Mutating a nanobody against a bacterial DUF433 domain-containing protein

Target, a DUF433 domain-containing protein: MLTATNIGTLITCSPDVGNGRPMIAGTRTSVSRVVVLYKQGANAEEITRRISHLNLAQVYAALAYYHANRDQIENELAQAEAEYWTLAELHSFATD

Starting nanobody, numbered sequentially along the chain: QVQLVESGGGLVQAGGSLRLSCAASGSIFRALSYGWYRQAPGKQREVVATSLSSGRTEYADSVKGRFTISRDNDKNTVDLQMNNLKPEDTADYYCRALQRIGPGTFRDYWGQGTQVTVSS

Backbone model:
């Protein structure tokens, strides 16, 4: 029996973990966390240095997931941005 | 490290036009989202226009159809084209830029403002 890793098992999507967001299996790190660094210009090796509990296989799996599911991940990022933008406006008005 | 600098303010007659510009400094800074806000004397700061990274733009009802926000990601700038200006548009105008530092974590930046006066 080969001990090869099934790459599909490196990413998990569960309503009970990460609020249903795609996560790197066995970690508390979301695919989105990896994607944010990638979009800032970091390559996979640089990402593993910044998120030191991840290995290259996990980082590449997250990036492959992103490229295969761009709409899902981009919607998650956009939602968080819109919520932050609205909340920050409320705090600015309320505290000033 | 990051600074926002507004420009383009001034005195203009009612019915006239102005174009405000906001430049973000910093060699690596890449704002996701921009907004223009204004504050008239004795009033609270209010949102005028926003340009989110999704491409979504929104405008205050009082400026819709007259103001247009636009961005240039290569120059890291955002402009506010203001047409058919009214005395009510007189205010200090502030640029806001949002930098993403994590999936749900952000840093806000505000400029020091540029004054717009619309005379009747």
């Amino acid at each position: 029996m080969l001990t090869a890793t099934n790459i599909g098992t490196l990413i998990t999507c569960s309503p009970d973990v990460g609020n249903g967001r795609p996560m790197i299996a066995g970690t508390r790190t979301s695919v989105s966390r990896v994607v944010v660094l990638y979009k800032q210009g970091a390559n996979a090796e640089e990402i593993t240095r910044r998120i030191s509990h991840l290995n290259l296989a996990q980082v590449y799996a997250a990036l492959a997931y992103y490229h295969a599911n761009r709409d899902q991940i981009e919607n998650e990022l956009a939602q968080a941005e819109a919520e932050y933008w609205t909340l920050a406006e409320l705090h600015s008005f309320a505290t000033d | 490290q990051v600074q926002l600098v507004e420009s383009g303010g001034g005195l203009v007659q009612a019915g006239g036009s102005l174009r405000l510009s906001c430049a973000a400094s910093g060699s690596i800074f890449r704002a996701l989202s921009y907004g223009w806000y204004r504050q008239a004397p004795g009033k609270q700061r209010e949102v005028v226009a926003t340009s989110l990274s999704s491409g979504r733009t929104e405008y205050a009802d009082s400026v819709k159809g007259r103001f247009t926000i636009s961005r240039d990601n290569d120059k890291n700038t955002v402009d506010l084209q203001m047409n058919n200006l009214k005395p009510e548009d007189t205010a200090d105008y502030y640029c806001r830029a949002l930098q993403r530092i994590g999936p749900g974590t952000f840093r806000d930046y505000w400029g020091q403002g540029t004054q717009v006066t619309v005379s009747s």

All structures and binding changes described here were predicted by computation, not observed in experiments.

Design 1. Mutating Ser53 to Pro in CDR2 of the starting nanobody greatly reduced predicted binding. The serine had hydrogen-bonded to the target's Glu81 through both side chain and backbone, and the mutant could not be placed reliably on the target. Proline has no hydroxyl or backbone NH and stiffens a loop, which probably suited this polar contact poorly.

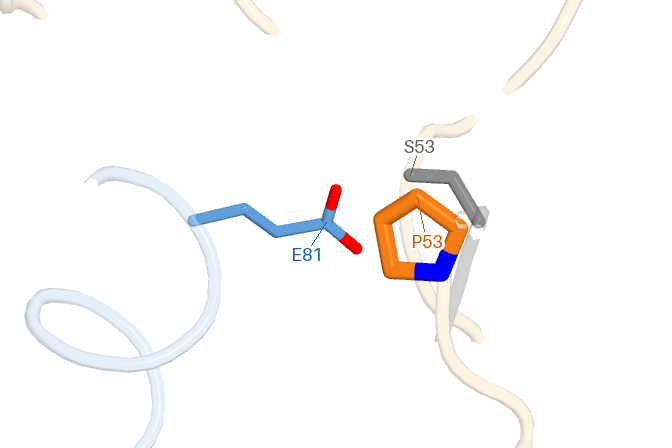
Ser53 to Pro overlaid on the earlier pose near Glu81, with the old side chain gray, the new one orange and the target blue. Only one of the repeated predictions is pictured each time, with dashes for its possible hydrogen bonds; only those that persist from model to model count as bonds in the text.

Design 2. With Phe106 to Asn in CDR3, the starting nanobody was predicted to bind much more weakly. The phenyl ring had rested against the target's Ala80, Glu81 and Tyr84, whereas the mutant had no dependable pose. A small, polar amide was presumably unable to cover that stretch of helix.

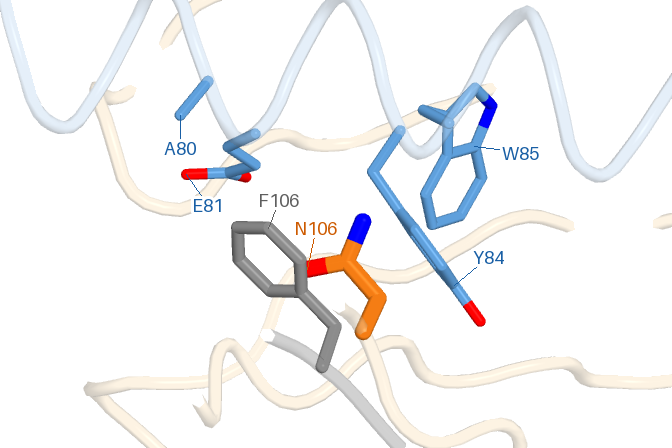
Phe106 to Asn overlaid on the earlier pose, with the target's Ala80, Glu81, Tyr84 and Trp85.

Design 3. Combining Ser33 to Leu in CDR1 with Phe106 to Tyr caused a large decrease in predicted affinity and left the binding mode uncertain. Leucine could not reproduce the serine's side-chain hydrogen bond to the target's Glu81, while tyrosine added a hydroxyl to the ring beside Ala80 and Tyr84. Either could have been responsible, and the starting sequence remained the best design so far.

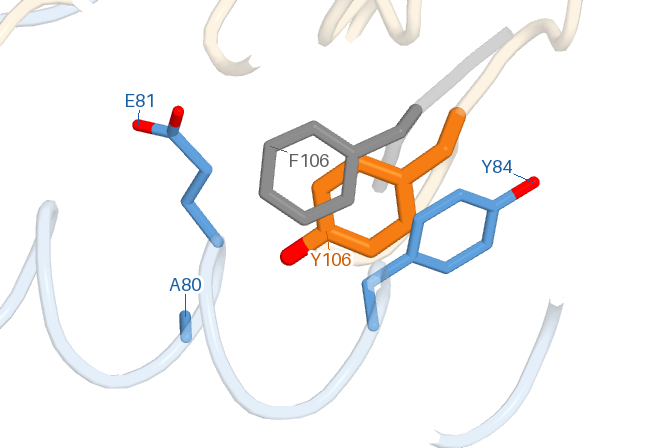
Phe106 to Tyr overlaid on the earlier pose, with the target's Ala80, Glu81 and Tyr84.

Design 4. The CDR3 mutations Leu98 to Met and Gly102 to Leu were together predicted to weaken binding. Methionine kept the leucine's contacts with the target's Tyr84 and Trp85 and also reached Glu81. Leu102 lay against the target's Arg33, which glycine had only grazed. These added contacts did not explain the decline, and neither mutation was kept.

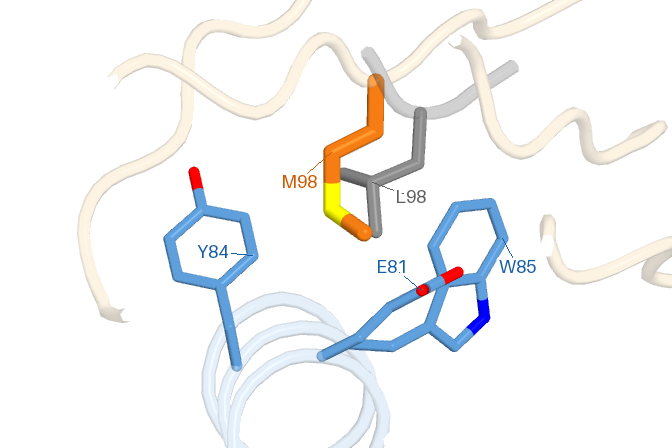
Leu98 to Met beside the target's Glu81, Tyr84 and Trp85.

Design 5. Predicted affinity decreased sharply when Arg100 in CDR3 was mutated to Ala. The arginine had packed against the target's Val36 and Leu77, hydrogen-bonded to the Leu77 backbone and formed a salt bridge with Glu81, while its own backbone bonded to Gln40. No reliable pose emerged with alanine, which suggested that the long side chain and its charged tip anchored the loop.

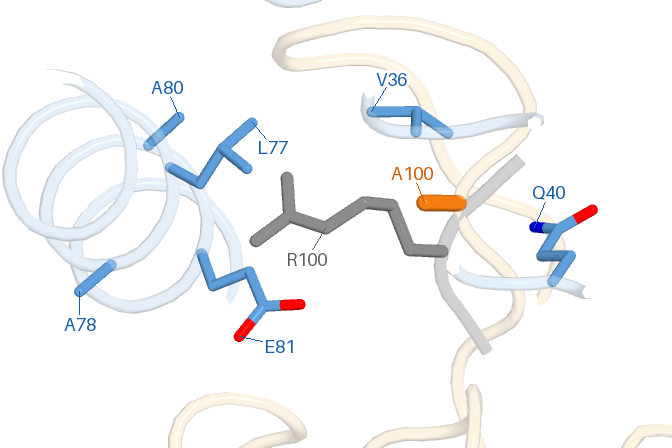
Arg100 to Ala among the target's Val36, Gln40, Leu77 and Glu81.

Design 6. Introducing Tyr34 to Trp in CDR1 and Gly104 to Asp in CDR3 improved predicted binding. Position 34 only brushed the target's Trp85 with either ring. Gly104 had been in marginal contact with the target's Ala80, but aspartate formed a salt bridge with Arg21 in a target loop. That charge pair was a plausible source of the gain, although the mutations were not tested separately. Both were carried forward in the new best design so far.

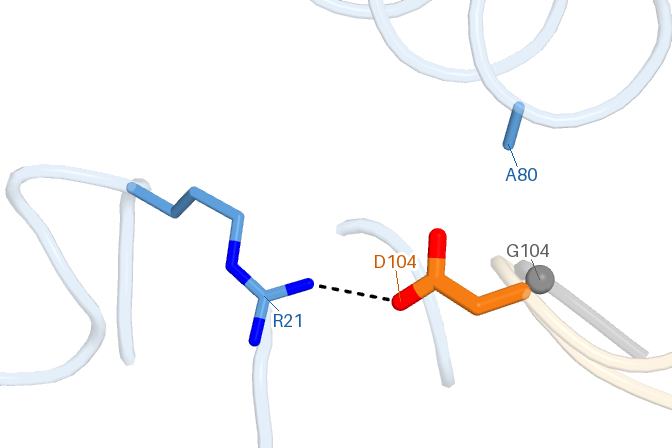
Gly104 to Asp with the target's Arg21 and Ala80.

Design 7. On this new background, Ser33 to Thr weakened the modelled interaction. Like serine, threonine hydrogen-bonded to the target's Glu81 and packed against Trp85, so the contacts offered no explanation. The extra methyl group may have been awkward in a closely fitted position.

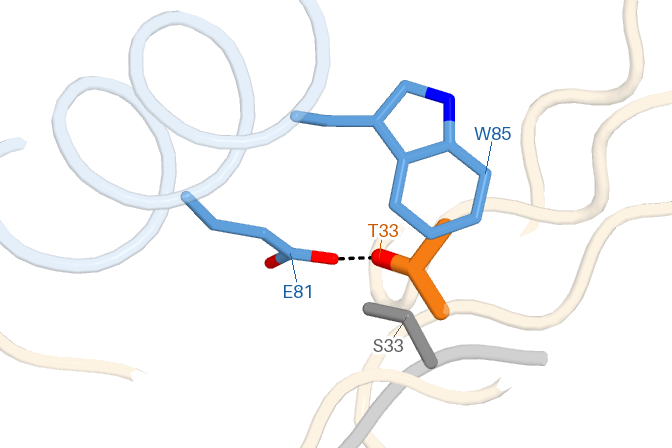
Ser33 to Thr between the target's Glu81 and Trp85.

Design 8. The nanobody carrying Arg100 to Phe and Gly102 to Met was predicted to bind far more weakly than the best design so far, and its position on the target was unresolved. Phenylalanine offered hydrophobic bulk but could not donate the arginine's hydrogen bond to the target's Leu77 backbone. That loss was consistent with design 5, although methionine could also have crowded a site where glycine had just skimmed the target's Val36.

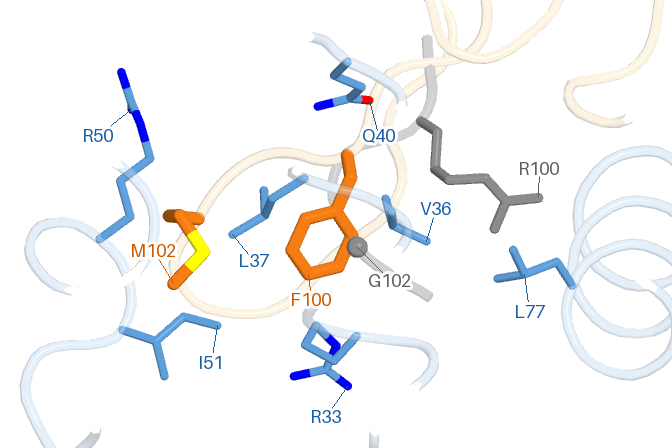
Arg100 to Phe and Gly102 to Met, with target residues including Arg33, Val36, Gln40 and Leu77.

Design 9. Ser53 to Phe together with Asp104 to Ser reduced predicted binding. Phe53 retained the backbone hydrogen bond to the target's Glu81 but replaced the side-chain bond with packing, and Ser104 gave up the salt bridge to Arg21. The nanobody's Leu32 and Ser33 also lost their packing against Glu81 and Trp85, respectively. Both mutations removed a polar interaction, so their shares of the decline could not be separated.

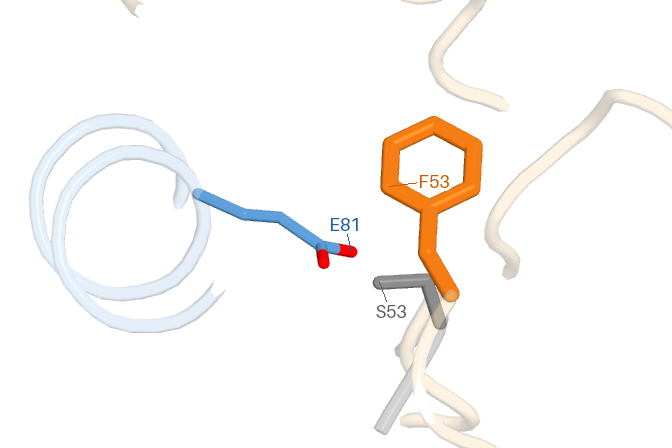
Ser53 to Phe next to the target's Glu81.

Design 10. Pairing Ser53 to Pro with Arg100 to Tyr made the modelled interaction much weaker, with no trustworthy pose. Proline again removed the groups that had hydrogen-bonded to the target's Glu81, and a rigid, neutral ring replaced the flexible arginine beside Val36 and Leu77. Because proline alone had been so damaging in design 1, this result said little about tyrosine itself.

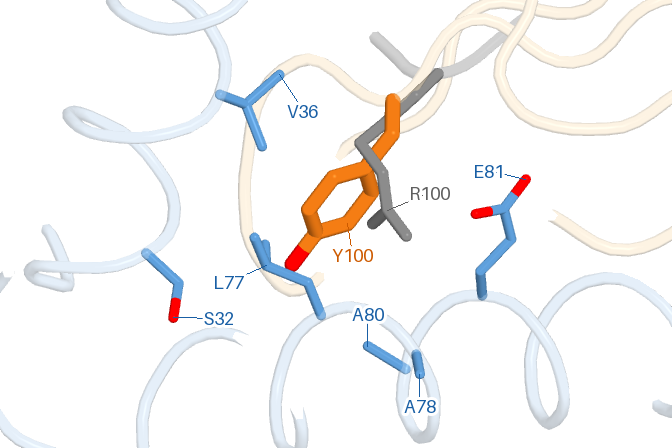
Arg100 to Tyr, with target residues including Val36, Leu77 and Glu81.

Design 11. Thr50 to Asp in CDR2 and Asp108 to Gly in CDR3 jointly produced a steep decrease in predicted affinity, and no convincing complex was obtained. Thr50 had packed against the target's Trp85, and Asp108 had hydrogen-bonded to Tyr84. A carboxylate beside the tryptophan ring, on an acidic helix, was probably unfavorable, but the missing side chain at position 108 could also have mattered.

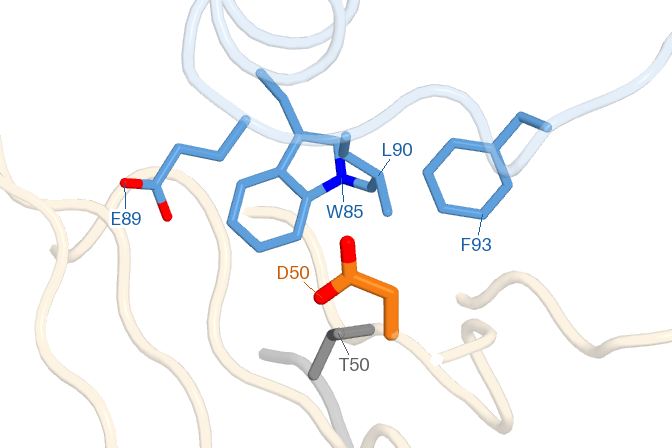
Thr50 to Asp near the target's Trp85, Glu89, Leu90 and Phe93.

Design 12. The single mutation Thr50 to Pro was predicted to weaken binding severely. Proline made no consistent contact with the target where threonine had met Trp85, and the nanobody shifted. Its Leu32 lost packing against the target's Glu81, its Ser53 lost the backbone bond to that residue, and its Tyr37 stopped packing against Glu89. Proline may have distorted the strand leading into CDR2.

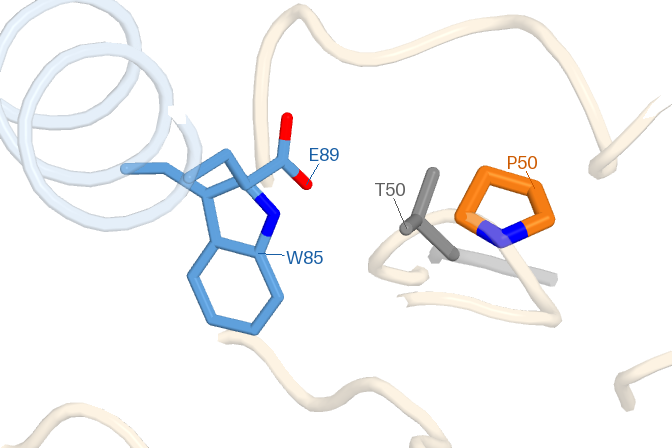
Thr50 to Pro with the target's Trp85 and Glu89.

Design 13. Mutating Ser33 to Glu greatly reduced predicted binding and left the pose undetermined. A small hydrogen-bond donor beside the target's Glu81 and Trp85 had become a longer, negative side chain that Glu81 would be expected to repel. Together with the leucine and threonine designs, this suggested that the position had little room for anything larger than serine.

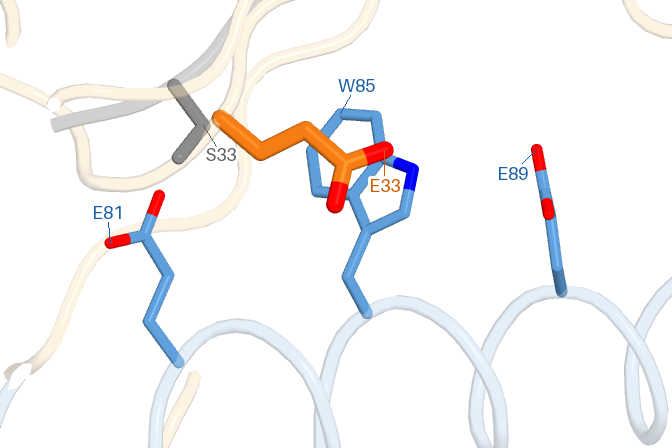
Ser33 to Glu overlaid on the earlier pose, with the target's Glu81, Trp85 and Glu89.

Design 14. With Leu32 to Trp in CDR1 and Asp108 to Tyr, predicted affinity decreased substantially. Leucine had packed against the target's Glu81; tryptophan also hydrogen-bonded to it and reached Lys39 and Gln40. However, Tyr108 lost the aspartate's hydrogen bond to the target's Tyr84, the pose moved, and the nanobody's Ser33 no longer packed against Trp85. One or both bulky rings may have pushed the nanobody out of register.

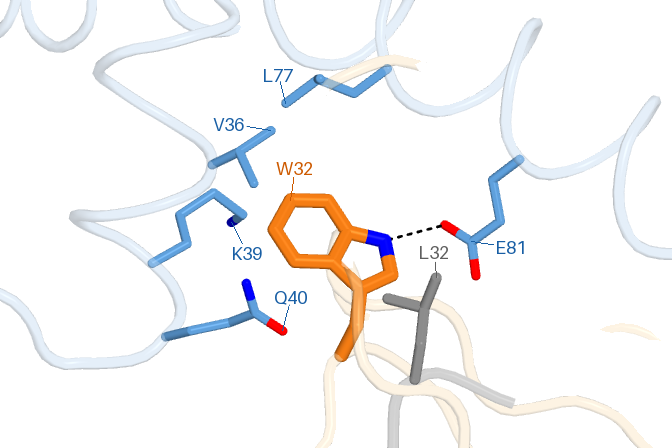
Leu32 to Trp, with target residues including Lys39, Gln40 and Glu81.

Design 15. The combination of Leu52 to Val in CDR2 and Arg100 to Ser was predicted to bind much more weakly and had no well-defined pose. Valine shortened a side chain that had lain against the target's Trp85, and serine lacked the arginine's reach toward Val36 and Leu77. Loss of the arginine was a likely cause, given design 5, but the effect of valine remained unknown.

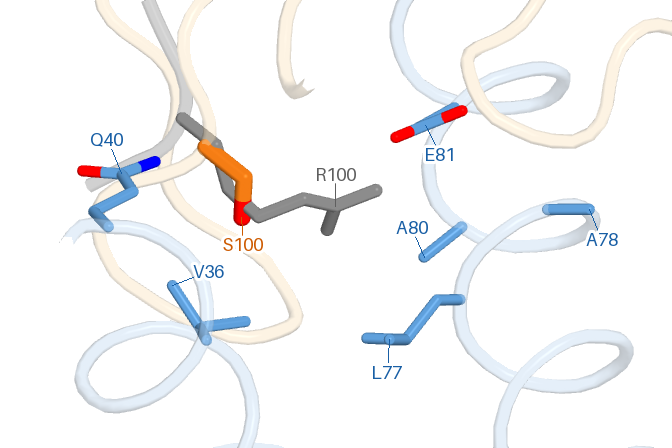
Arg100 to Ser among the target's Val36, Gln40, Leu77 and Glu81.

Design 16. Leu32 to Gly increased predicted affinity. Glycine made only a glancing contact with the target's Glu81, and the nanobody's Ser53 lost its backbone bond to that residue. In exchange, the nanobody's Leu98 packed against Glu81, and Arg100 recovered a salt bridge with it that had been absent from design 6. Removing the leucine may have let CDR3 settle around the glutamate. The mutation joined Trp34 and Asp104 in the best design so far.

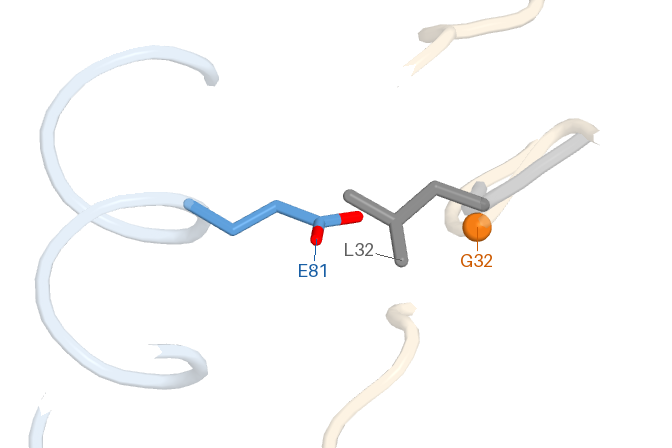
Leu32 to Gly beside the target's Glu81.

Design 17. The modelled interaction became far weaker when Arg96 in CDR3 was mutated to Tyr. Arginine had hydrogen-bonded to the backbone of the target's Trp85 and packed against both Trp85 and Glu89, whereas tyrosine kept only the Trp85 packing. The nanobody's framework residue Tyr37 also lost its hold on Glu89 and Phe93. A flexible, positive side chain apparently suited this acidic part of the helix and supported the neighboring contacts.

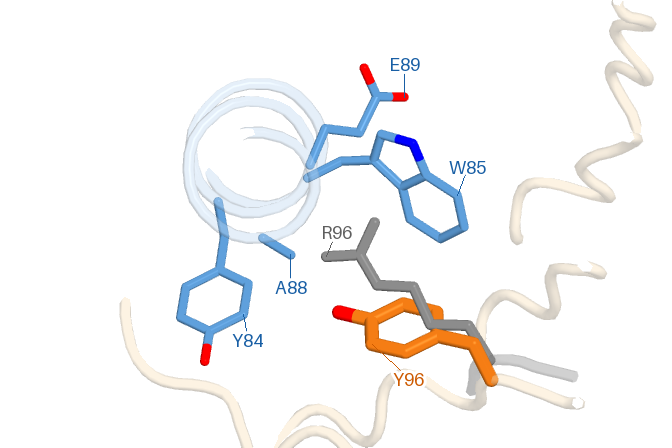
Arg96 to Tyr with the target's Tyr84, Trp85, Ala88 and Glu89.

Design 18. Arg30 to Trp in CDR1 brought a large reduction in predicted binding. The arginine had only lightly touched the target's Lys39 and Gln40. Tryptophan made no lasting contact, although the nanobody's Phe29 now packed against Gln40. These modest changes did not account for the size of the effect, which may have reflected an altered loop shape.

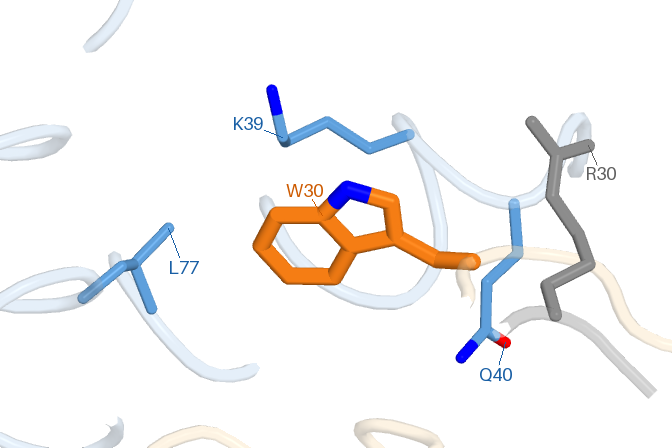
Arg30 to Trp near the target's Lys39, Gln40 and Leu77.

Design 19. Thr50 to Val was predicted to weaken binding greatly. Valine still packed against the target's Trp85, and the nanobody's Ser33 and Tyr37 gained contacts with Trp85, as did Leu52 with Glu81. However, Tyr37 lost its hydrogen bond to Glu89 and its packing against Phe93, and Arg96 lost its bond to the Trp85 backbone. Since valine resembles threonine in shape, the hydroxyl may have helped to keep these neighbors aligned.

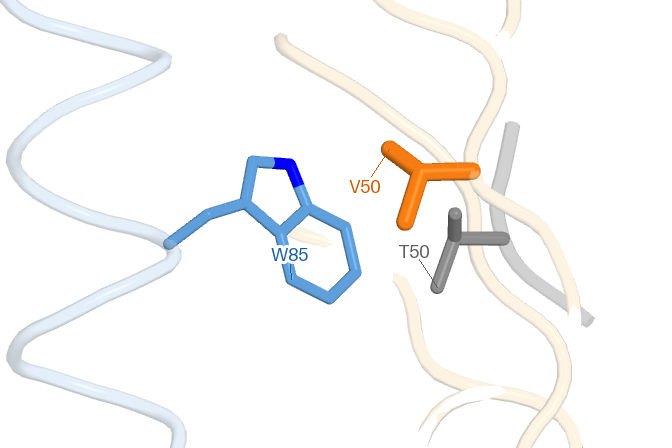
Thr50 to Val against the target's Trp85.

Design 16 was the best overall. It carried Leu32 to Gly, Tyr34 to Trp and Gly104 to Asp, had a confidently modelled interface, and was predicted to bind far more tightly than the starting nanobody.

Final sequence: QVQLVESGGGLVQAGGSLRLSCAASGSIFRAGSWGWYRQAPGKQREVVATSLSSGRTEYADSVKGRFTISRDNDKNTVDLQMNNLKPEDTADYYCRALQRIGPDTFRDYWGQGTQVTVSS

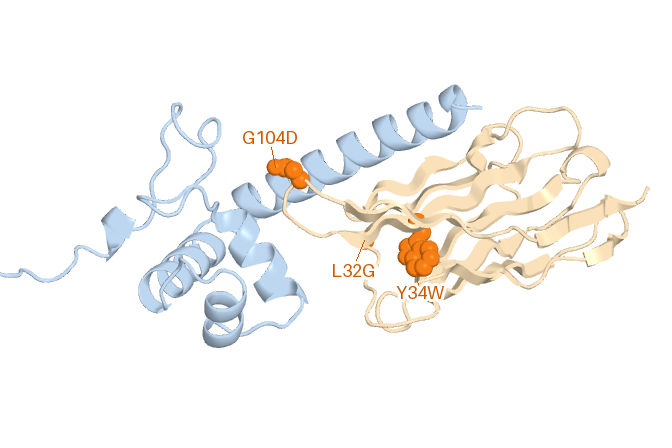
The final complex, with the target pale blue, the nanobody pale orange and the side chains that differ from the start as orange spheres.

The predictions favored a binder that followed the target's helix from Leu77 to Phe93, centered on Glu81 and Trp85. Glu81 was best served by small hydroxyl side chains at nanobody positions 33 and 53 and by Arg100, which also reached Val36 and Leu77. Trp85 was enclosed by the nanobody's Thr50, Leu52, Arg96 and Leu98, with threonine preferred at position 50 and arginine at 96. Phe106 supplied a nonpolar ring against the target's Ala80 and Tyr84, while framework residues Tyr37 and Arg45 covered the end of the site around Glu89 and Phe93. At the edges, the predictions favored glycine at nanobody position 32 and, in combination with Trp34, aspartate at 104 facing the target's Arg21.

The models argued against proline at nanobody positions 50 and 53, larger or acidic side chains at 33, tryptophan at 30, a small polar residue at 106, and replacement of Arg96 or Arg100. Additional contacts did not by themselves improve predicted binding, particularly when they displaced the existing arrangement around the target's Glu81, Trp85 and Glu89.